The target is the glycoprotease domain protein of peptidase family M22 from Planctomycetota, possibly a single domain of the full protein. The site lies mostly on helices, with neighbouring loops, and faces the strands of an 82-residue minibinder.

Target sequence: MQQELSDSPDRATVLDSLAIEVIGRDGSIALMRGDRLIAARPLDSAARAASSLALEISNLVEEFFPGRAFETLGGISVAVGPGSFTGLRIAVTTAKTLSYALQIPVVAVNSLAAIAELACLNQATPEQPSPTRGSVLVGLSAYRGQVYRGLFSNDRVPEIDLISADQWAAELQRSVGEDAIQGSGCDEAPHLSDEKKMFLMGDRVVFDRVGISISPEQWFGDDEIRAVGVGRIGAAMLQRGETTPAMDLVPDYLRPSAAEEKASGAIK

Starting binder: SDRPDYASLSFRRDDDGNRYPRIDAYFRRRGQNIRIVLDHYLDGDRVTSSIARISTDDGDVTITYYLDDDGNIYYTIRDDND

Structure prediction before any mutation:
């Protein structure tokens, strides 16, 4: 049997899904029909995101499914981390509660992957329906001067970790060693298999702190709503049945190993 | 007859005057009437617990989430008799 994702007649009754993220200070939601975006909305501050998330979900669903509100919703996608401790707790408990109450599946989406996914949004054309994303380096602010760092490329397993800005800067100096005069912002991604350009996404201040120069054509995603990335990844996971039992869903805060903590010293 | 779907925001106040959001949503799904009341409890800007009260035509359920300093989420589920 051929596995064409878009070929099934069941696509007329395809799974509608709600995507939720509170990765940073602000959050967002998106409503998906199969793999297609119906609508997306930003949320306000984290404290207001906690209070407004369920209301904004209800408003979005009622606007686009009037009179059928939650009748048709068939799945939930949620960014589980890394990211804001408060935001992730709110998003995950909301997703758990909705999944339980509605008896619908939930999928856990990595936060950095969701951000990187936004680089693909407008690159597909009829002539190039499967565009190469290129390499994407995502940097998000973390607690105490640390950074959630993710390197995404089409042909490699993503590399995701938590590192201090100082340690990341030291890594850059070692990798450009003897010939590092300036251009400290590595115009191209270090260690790429070819000379493809690297997109930079996330929190701009992270790259400034590390000393990575950002050219305008490298920076992407400021106008994009992060829940769209969650929704695109989540819709594919829902289609493949890669779901999590709602009560097993937990945030992923990404912690250094004990060996890494000893090598780097205690962070206080 | 059917109620209109709604969601509303209200605030619960603690003894120190801090305001905490309460979400109250009512809707229908698969012929069931469902109400969710979800409360978050904060210490400063950190959520420490949440309580979801879910009412359906088949009965009521309370889910209590406990969130520890390491980010784990523990829970209890209680079927309410009344």
């Amino acid at each position: 049997m051929q596995q064409e994702l878009s070929d099934s007649p069941d696509r007329a009754t395809v799974l509608d899904s709600l995507a939720i993220e509170v990765i940073g200070r602000d959050g967002s939601i998106a409503l998906m029909r199969g793999d297609r975006l119906i609508a997306a909305r930003p949320l306000d501050s984290a404290a207001r995101a906690a209070s407004s998330l369920a209301l904004e979900i209800s408003n979005l669903v009622e606007e686009f499914f009037p009179g059928r509100a939650f009748e048709t919703l068939g799945g939930i996608s949620v960014a589980v981390g890394p990211g804001s401790f408060t935001g992730l707790r709110i998003a995950v408990t909301t997703a758990k509660t909705l999944s339980y109450a509605l008896q619908i599946p939930v999928v856990a989406v990595n936060s950095l992957a969701a951000i990187a996914e936004l680089a693909c949004l407008n690159q597909a054309t009829p002539e190039q329906p499967s565009p190469t994303r290129g390499s994407v380096l995502v940097g998000l602010s973390a607690y105490r001067g640390q950074v959630y760092r993710g390197l995404f490329s089409n042909d490699r397993v993503p590399e995701i970790d938590l590192i201090s800005a100082d340690q990341w800067a030291a890594e850059l100096q070692r990798s450009v060693g003897e010939d590092a005069i300036q251009g400290s912002g590595c115009d191209e991604a270090p260690h790429l298999s070819d000379e493809k350009k690297m997109f930079l996404m996330g929190d701009r201040v992270v790259f400034d702190r590390v000393g990575i120069s950002i050219s305008p054509e490298q920076w992407f995603g400021d106008d994009e709503i992060r829940a769209v990335g969650v929704g695109r990844i989540g819709a594919a996971m829902l289609q493949r049945g890669e779901t999590t039992p709602a009560m097993d869903l937990v945030p992923d805060y990404l912690r250094p190993s004990a060996a890494e903590e000893k090598a780097s010293g205690a962070i206080k | 007859s059917d109620r209109p779907d709604y969601a509303s925001l209200s605030f619960r106040r603690d003894d120190d005057g801090n305001r905490y959001p309460r979400i109250d949503a009512y809707f229908r799904r698969r012929g069931q009437n469902i109400r969710i009341v979800l409360d978050h409890y904060l210490d400063g800007d950190r959520v420490t617990s949440s309580i979801a009260r879910i009412s359906t035509d088949d009965g009521d359920v309370t889910i209590t989430y406990y969130l520890d300093d390491d980010g784990n989420i523990y829970y209890t589920i209680r079927d309410d008799n009344d």

Structures and outcomes alike are computed, so each verdict reflects a prediction and not an experiment. Every variant is made from, and compared with, the best design so far, called the incumbent.

Q: What does arginine in place of Ile63, on the binder's fifth strand, do?

A: It makes a far poorer predicted binder. Ile63 rests against target Tyr100, whereas the arginine variant cannot be placed on the target with confidence. A long, charged side chain probably suits this aromatic contact badly. The starting design remains the incumbent.

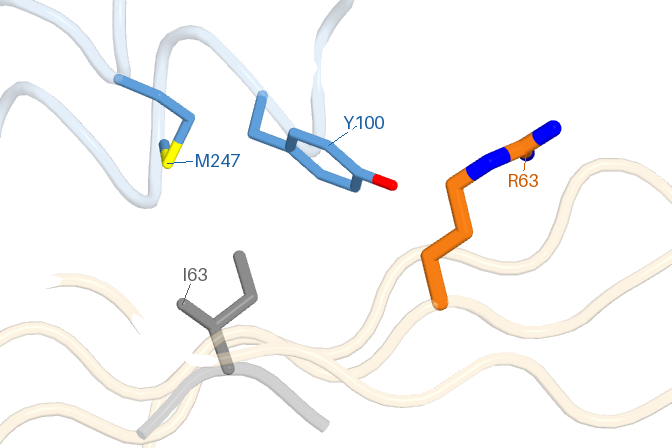
Arginine (orange) in place of Ile63 (gray), laid onto the incumbent's pose, with target Tyr100 and Met247 in blue. Each close-up shows one of several predicted models, with close polar atoms joined by dashes; the text goes by what most predictions agree on, which may be fewer bonds.

Q: How does aspartate in place of His40, on the third strand, fare?

A: The variant is a poorer predicted binder and is dropped. His40 grazes target Ile90, Thr93 and Thr94, while aspartate keeps only the faint contact with Ile90. Shorter reach, or a charge beside uncharged residues, may account for the loss.

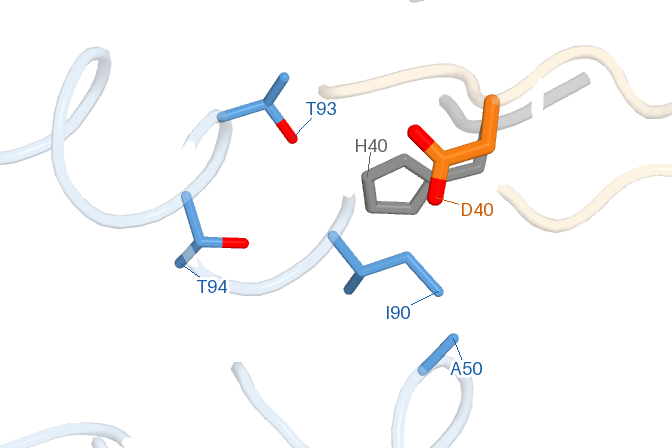
Aspartate in place of His40, with target Ala50, Ile90, Thr93 and Thr94.

Q: What follows from glutamate in place of Ala52, on the fourth strand?

A: A much poorer predicted binder results, so alanine stays. Its methyl group sits against target Thr97, and with glutamate no reliable complex emerges. The likely difficulty is fitting a larger, charged group into a tight space with little water.

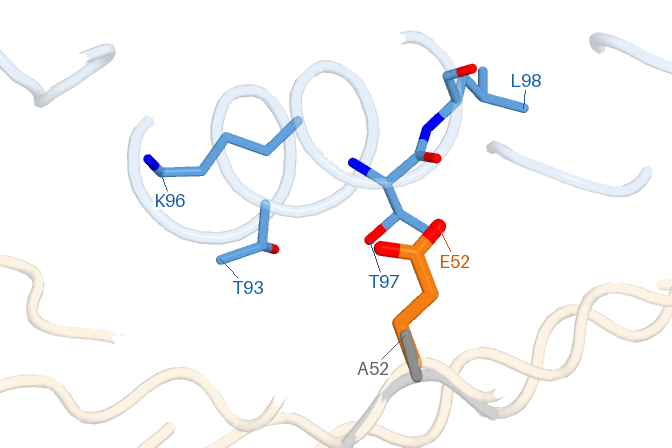
Glutamate in place of Ala52, laid onto the incumbent's pose, with target Thr93, Lys96, Thr97 and Leu98.

Q: What about isoleucine in place of Phe27, on the second strand, with tryptophan in place of Ile34, on the third?

A: Together they give a far poorer predicted binder, and neither is kept. Isoleucine meets target Phe70 and Leu102 as phenylalanine does, and tryptophan presses on target Ala101, which Ile34 only brushes. These contacts do not explain the drop, and neither mutation can be blamed alone.

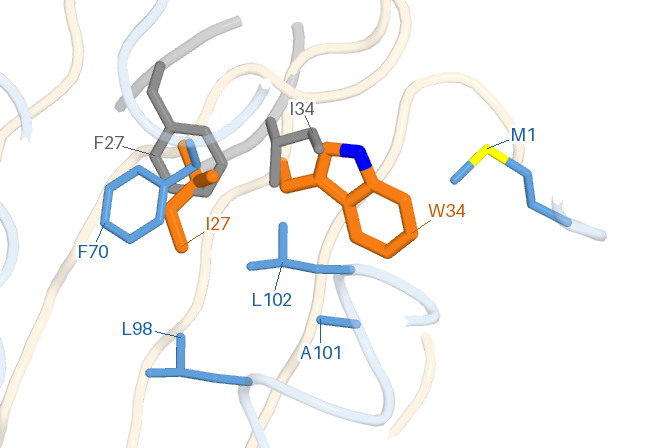
Isoleucine in place of Phe27 and tryptophan in place of Ile34, with target Phe70, Ala101 and Leu102.

Q: How does aspartate in place of Arg30, in a binder loop, compare?

A: Predicted binding is about the same, and the incumbent stands. Arg30 skims target Leu102 and Gln103. Aspartate makes no lasting contact, though binder Arg29 now leans on target Glu71. Tolerance of a reversed charge suggests that this side chain is peripheral.

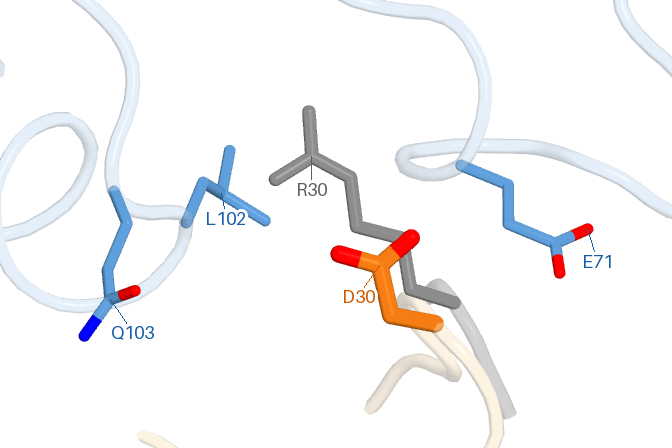
Aspartate in place of Arg30, with target Glu71, Leu102 and Gln103.

Q: What happens with isoleucine in place of Ser50, on the fourth strand, and tyrosine in place of Asp70, in a loop?

A: This variant is a better predicted binder and becomes the incumbent. Isoleucine packs against target Thr93, which serine hardly reaches. Tyrosine lies against target Glu260, replacing aspartate's glancing contacts with target Tyr253 and Arg255. Elsewhere, binder His40 gains a hydrogen bond to the backbone of target Ala50, and binder Ile73 meets target Arg89. Binder Val47 loses its backbone bond to that arginine, and binder Ala52 its packing with target Thr97. Both larger side chains plausibly bury more surface, but their contributions cannot be separated.

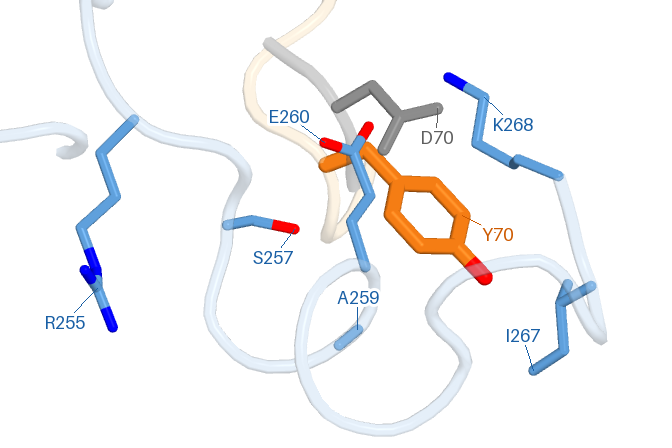
Tyrosine in place of Asp70, with target Arg255, Ser257 and Glu260.

Q: What comes of glutamate in place of Leu38, on the third strand, with isoleucine in place of Tyr65, on the fifth?

A: The pair makes a much poorer predicted binder and is discarded. In the incumbent, Leu38 lightly touches target Ala54 and Thr97, while Tyr65 lies against target Thr93 and Lys96 and hydrogen-bonds to Thr97. The variant has no dependable placement. Burying a charge, removing the ring, or both could be responsible.

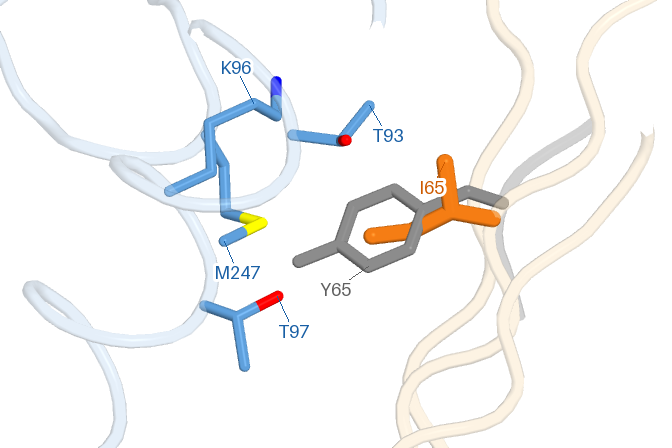
Isoleucine in place of Tyr65, with target Thr93, Lys96, Thr97 and Met247.

Q: How does isoleucine in place of Pro21, on the second strand, turn out?

A: It yields a better predicted binder and is carried forward. Both residues contact target Ser51, but binder Leu9, Phe11 and Leu38 gain packing with target Ser52, Arg48 and Thr97, respectively. Binder His40 loses its bond to target Ala50. Proline lacks the backbone hydrogen used in strand pairing, so isoleucine may allow a more regular sheet.

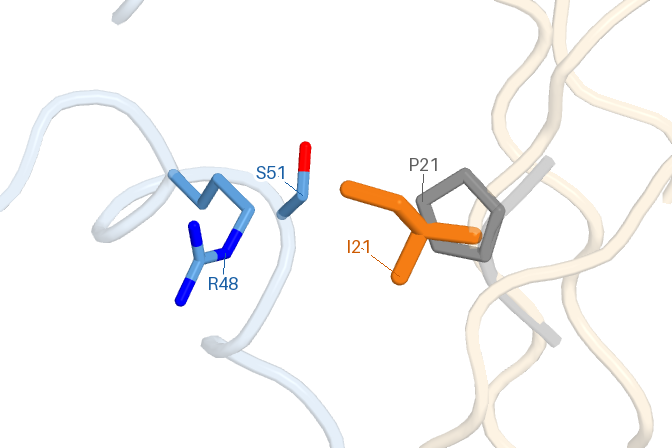
Isoleucine in place of Pro21, with target Arg48 and Ser51.

Q: What is the effect of methionine in place of Arg29, on the second strand?

A: The result is a far poorer predicted binder, so arginine remains. Arg29 hydrogen-bonds to the backbone of target Phe70 and Leu73 and rests on target Leu102. Methionine packs against target Glu71 and Leu102 without those bonds, and binder Arg30 loses its backbone bond to Glu71. Packing alone apparently cannot replace a hydrogen-bond donor beside this target loop.

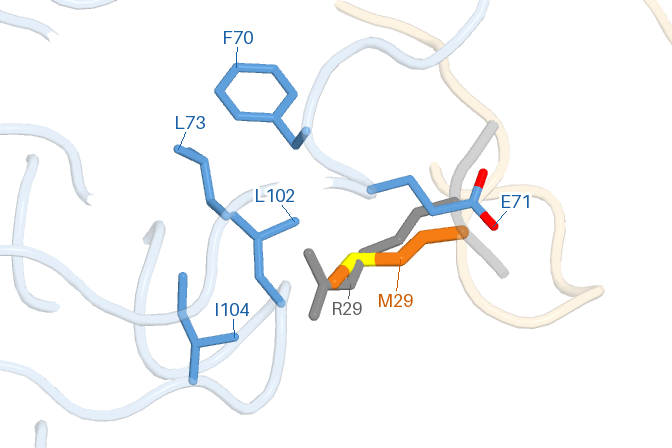
Methionine in place of Arg29, with target Phe70, Glu71, Leu73 and Leu102.

Q: What does leucine in place of Ala25, also on the second strand, do?

A: It produces a better predicted binder, the new incumbent. Alanine has no consistent partner, whereas leucine reaches target Ser58, probably filling a gap between sheet and helix. Farther away, the backbone of binder Tyr70 gains a hydrogen bond to target Arg255.

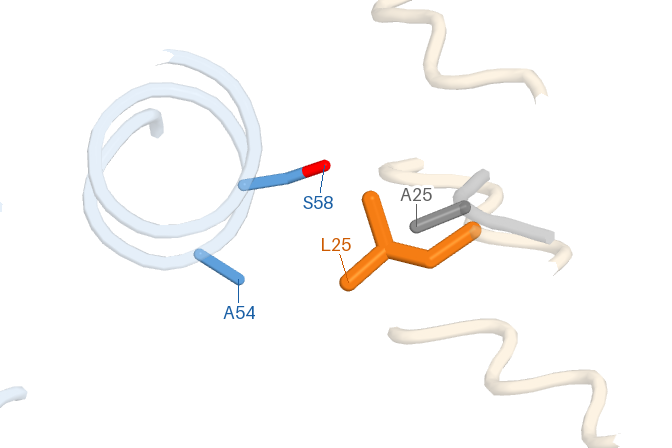
Leucine in place of Ala25, with target Ala54 and Ser58.

Q: How does proline in place of Leu25 fare alongside valine in place of Ile77, on the sixth strand?

A: This is a far poorer predicted binder, and the incumbent holds. Packing fades to a light touch both between position 25 and target Ser58 and at position 77, where valine leaves target Met247 and merely grazes target Tyr100. Binder Arg30 and His40 lose their respective contacts with target Glu71 and Ser51, although binder Tyr6 gains one with target Glu62. Proline may distort its strand and valine may be too short, but neither is tested alone.

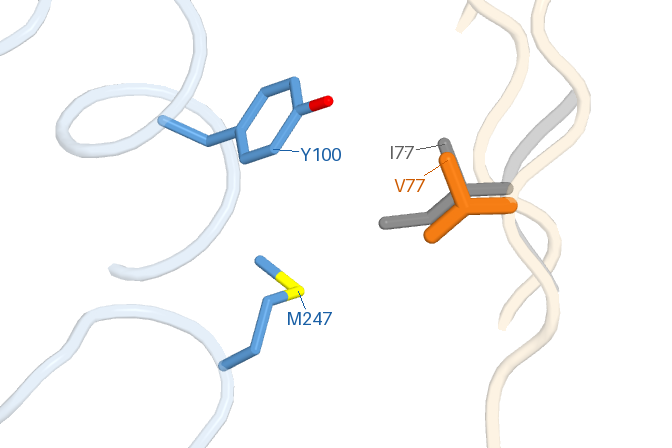
Valine in place of Ile77, with target Tyr100 and Met247.

Q: What about tyrosine in place of Leu9, on the first strand, with glutamate in place of Arg29?

A: They make a much poorer predicted binder and are set aside. Leu9 nestles against target Ser52 and Leu55, and Arg29 bonds to the backbone of target Phe70, Leu73 and Leu102. The variant's position on the target is uncertain. Charged glutamate cannot donate those bonds and tyrosine may crowd the helix, so either could contribute.

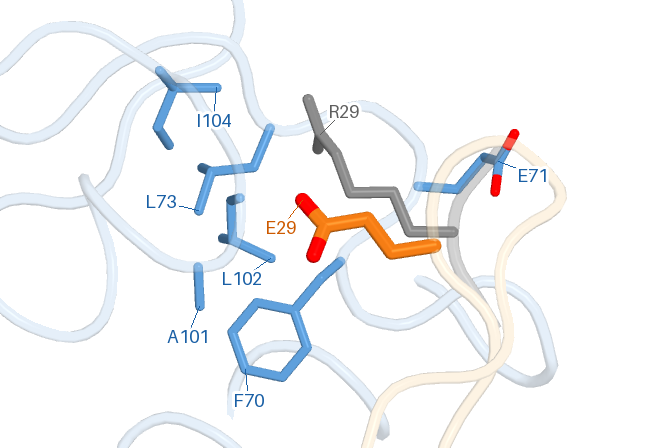
Glutamate in place of Arg29, laid onto the incumbent's pose, with target Phe70, Glu71, Leu73 and Leu102.

Q: What happens with tyrosine in place of Ile63 and serine in place of Leu67, both on the fifth strand?

A: A poorer predicted binder results, and neither mutation is retained. Tyrosine keeps the contact with target Tyr100 and adds target Met247, while serine trades leucine's packing against target Arg89 for a hydrogen bond. Among other shifts, binder Leu38 loses its packing and Tyr65 its hydrogen bond with target Thr97. The new contacts may come at the expense of the central fit, though which mutation is responsible is unresolved.

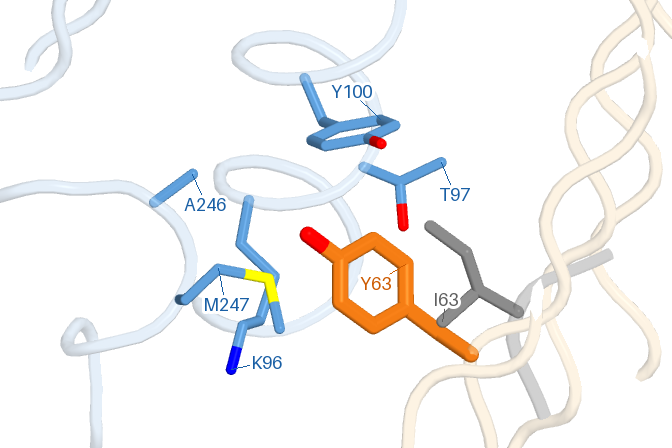
Tyrosine in place of Ile63, with target Lys96, Thr97, Tyr100 and Met247.

Q: How does histidine in place of Arg29 compare when joined by methionine in place of loop residue Tyr70?

A: The variant is a comparable predicted binder, leaving the incumbent in place. Histidine loses arginine's bonds to target Phe70 and Leu73 but still packs against target Leu102 and bonds to its backbone. Position 70 gives up its backbone bond to target Arg255 and just brushes target Phe85. Histidine may preserve enough hydrogen bonding at 29, although the paired mutation clouds that inference.

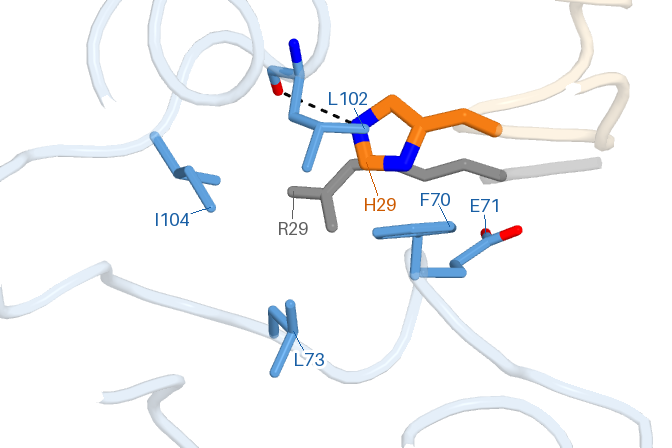
Histidine in place of Arg29, with target Phe70, Leu73 and Leu102.

Q: What follows from glutamine in place of Tyr65, on the fifth strand?

A: Predicted binding is essentially unchanged, and tyrosine stays. Glutamine exchanges contacts with target Thr93, Lys96 and Thr97 for packing and a hydrogen bond with target Arg89. Nearby, binder Ile36 replaces Leu38 against target Thr97, and binder Ile63 parts from target Tyr100. Gains and losses seem to balance. This hints, without proof, that glutamate at 38 is the larger problem in the earlier pair.

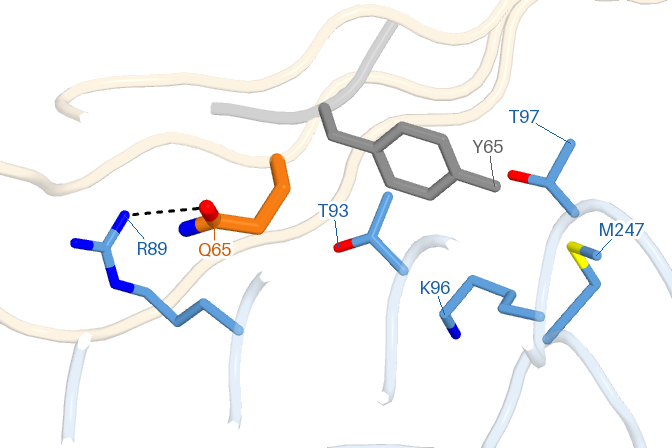
Glutamine in place of Tyr65, with target Arg89, Thr93, Lys96 and Thr97.

The best design carries Ile21, Leu25, Ile50 and Tyr70. It is a far better predicted binder than the start, with a confidently modelled interface.

Final binder: SDRPDYASLSFRRDDDGNRYIRIDLYFRRRGQNIRIVLDHYLDGDRVTSIIARISTDDGDVTITYYLDDYGNIYYTIRDDND

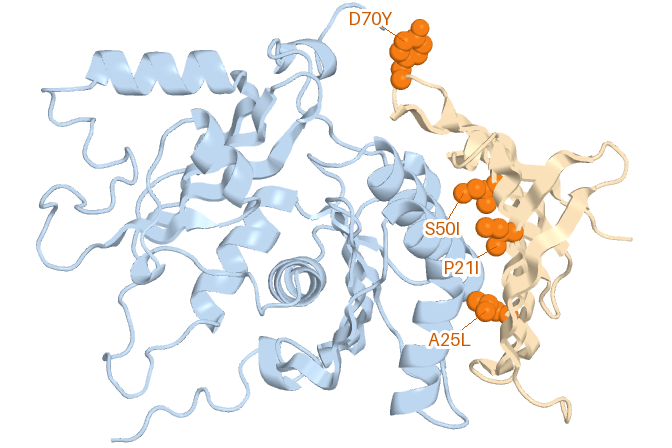
The final complex, with the target pale blue, the binder pale orange and side chains that differ from the start as orange spheres.

The predictions favor a largely nonpolar sheet laid across the target's helices. On the binder, they prefer strand-forming isoleucine at 21 and a leucine at 25 that reaches target Ser58, with Ile50 and Tyr70 supported as a pair. Small Ala52 suits target Thr97, and hydrophobic Ile63 suits target Tyr100. Binder position 29 appears to need a hydrogen-bond donor for the target backbone, arginine or perhaps histidine. Binder Leu9, Phe27, Leu38, Leu67 and Ile77 supply further packing, though they are changed only in pairs, while positions 30 and 65 tolerate the single mutations tried.

The predictions disfavor charge in the binder's packed face, notably aspartate at 40, glutamate at 52 and arginine at 63. They also argue against a side chain that only packs at 29, and probably against proline within the second strand.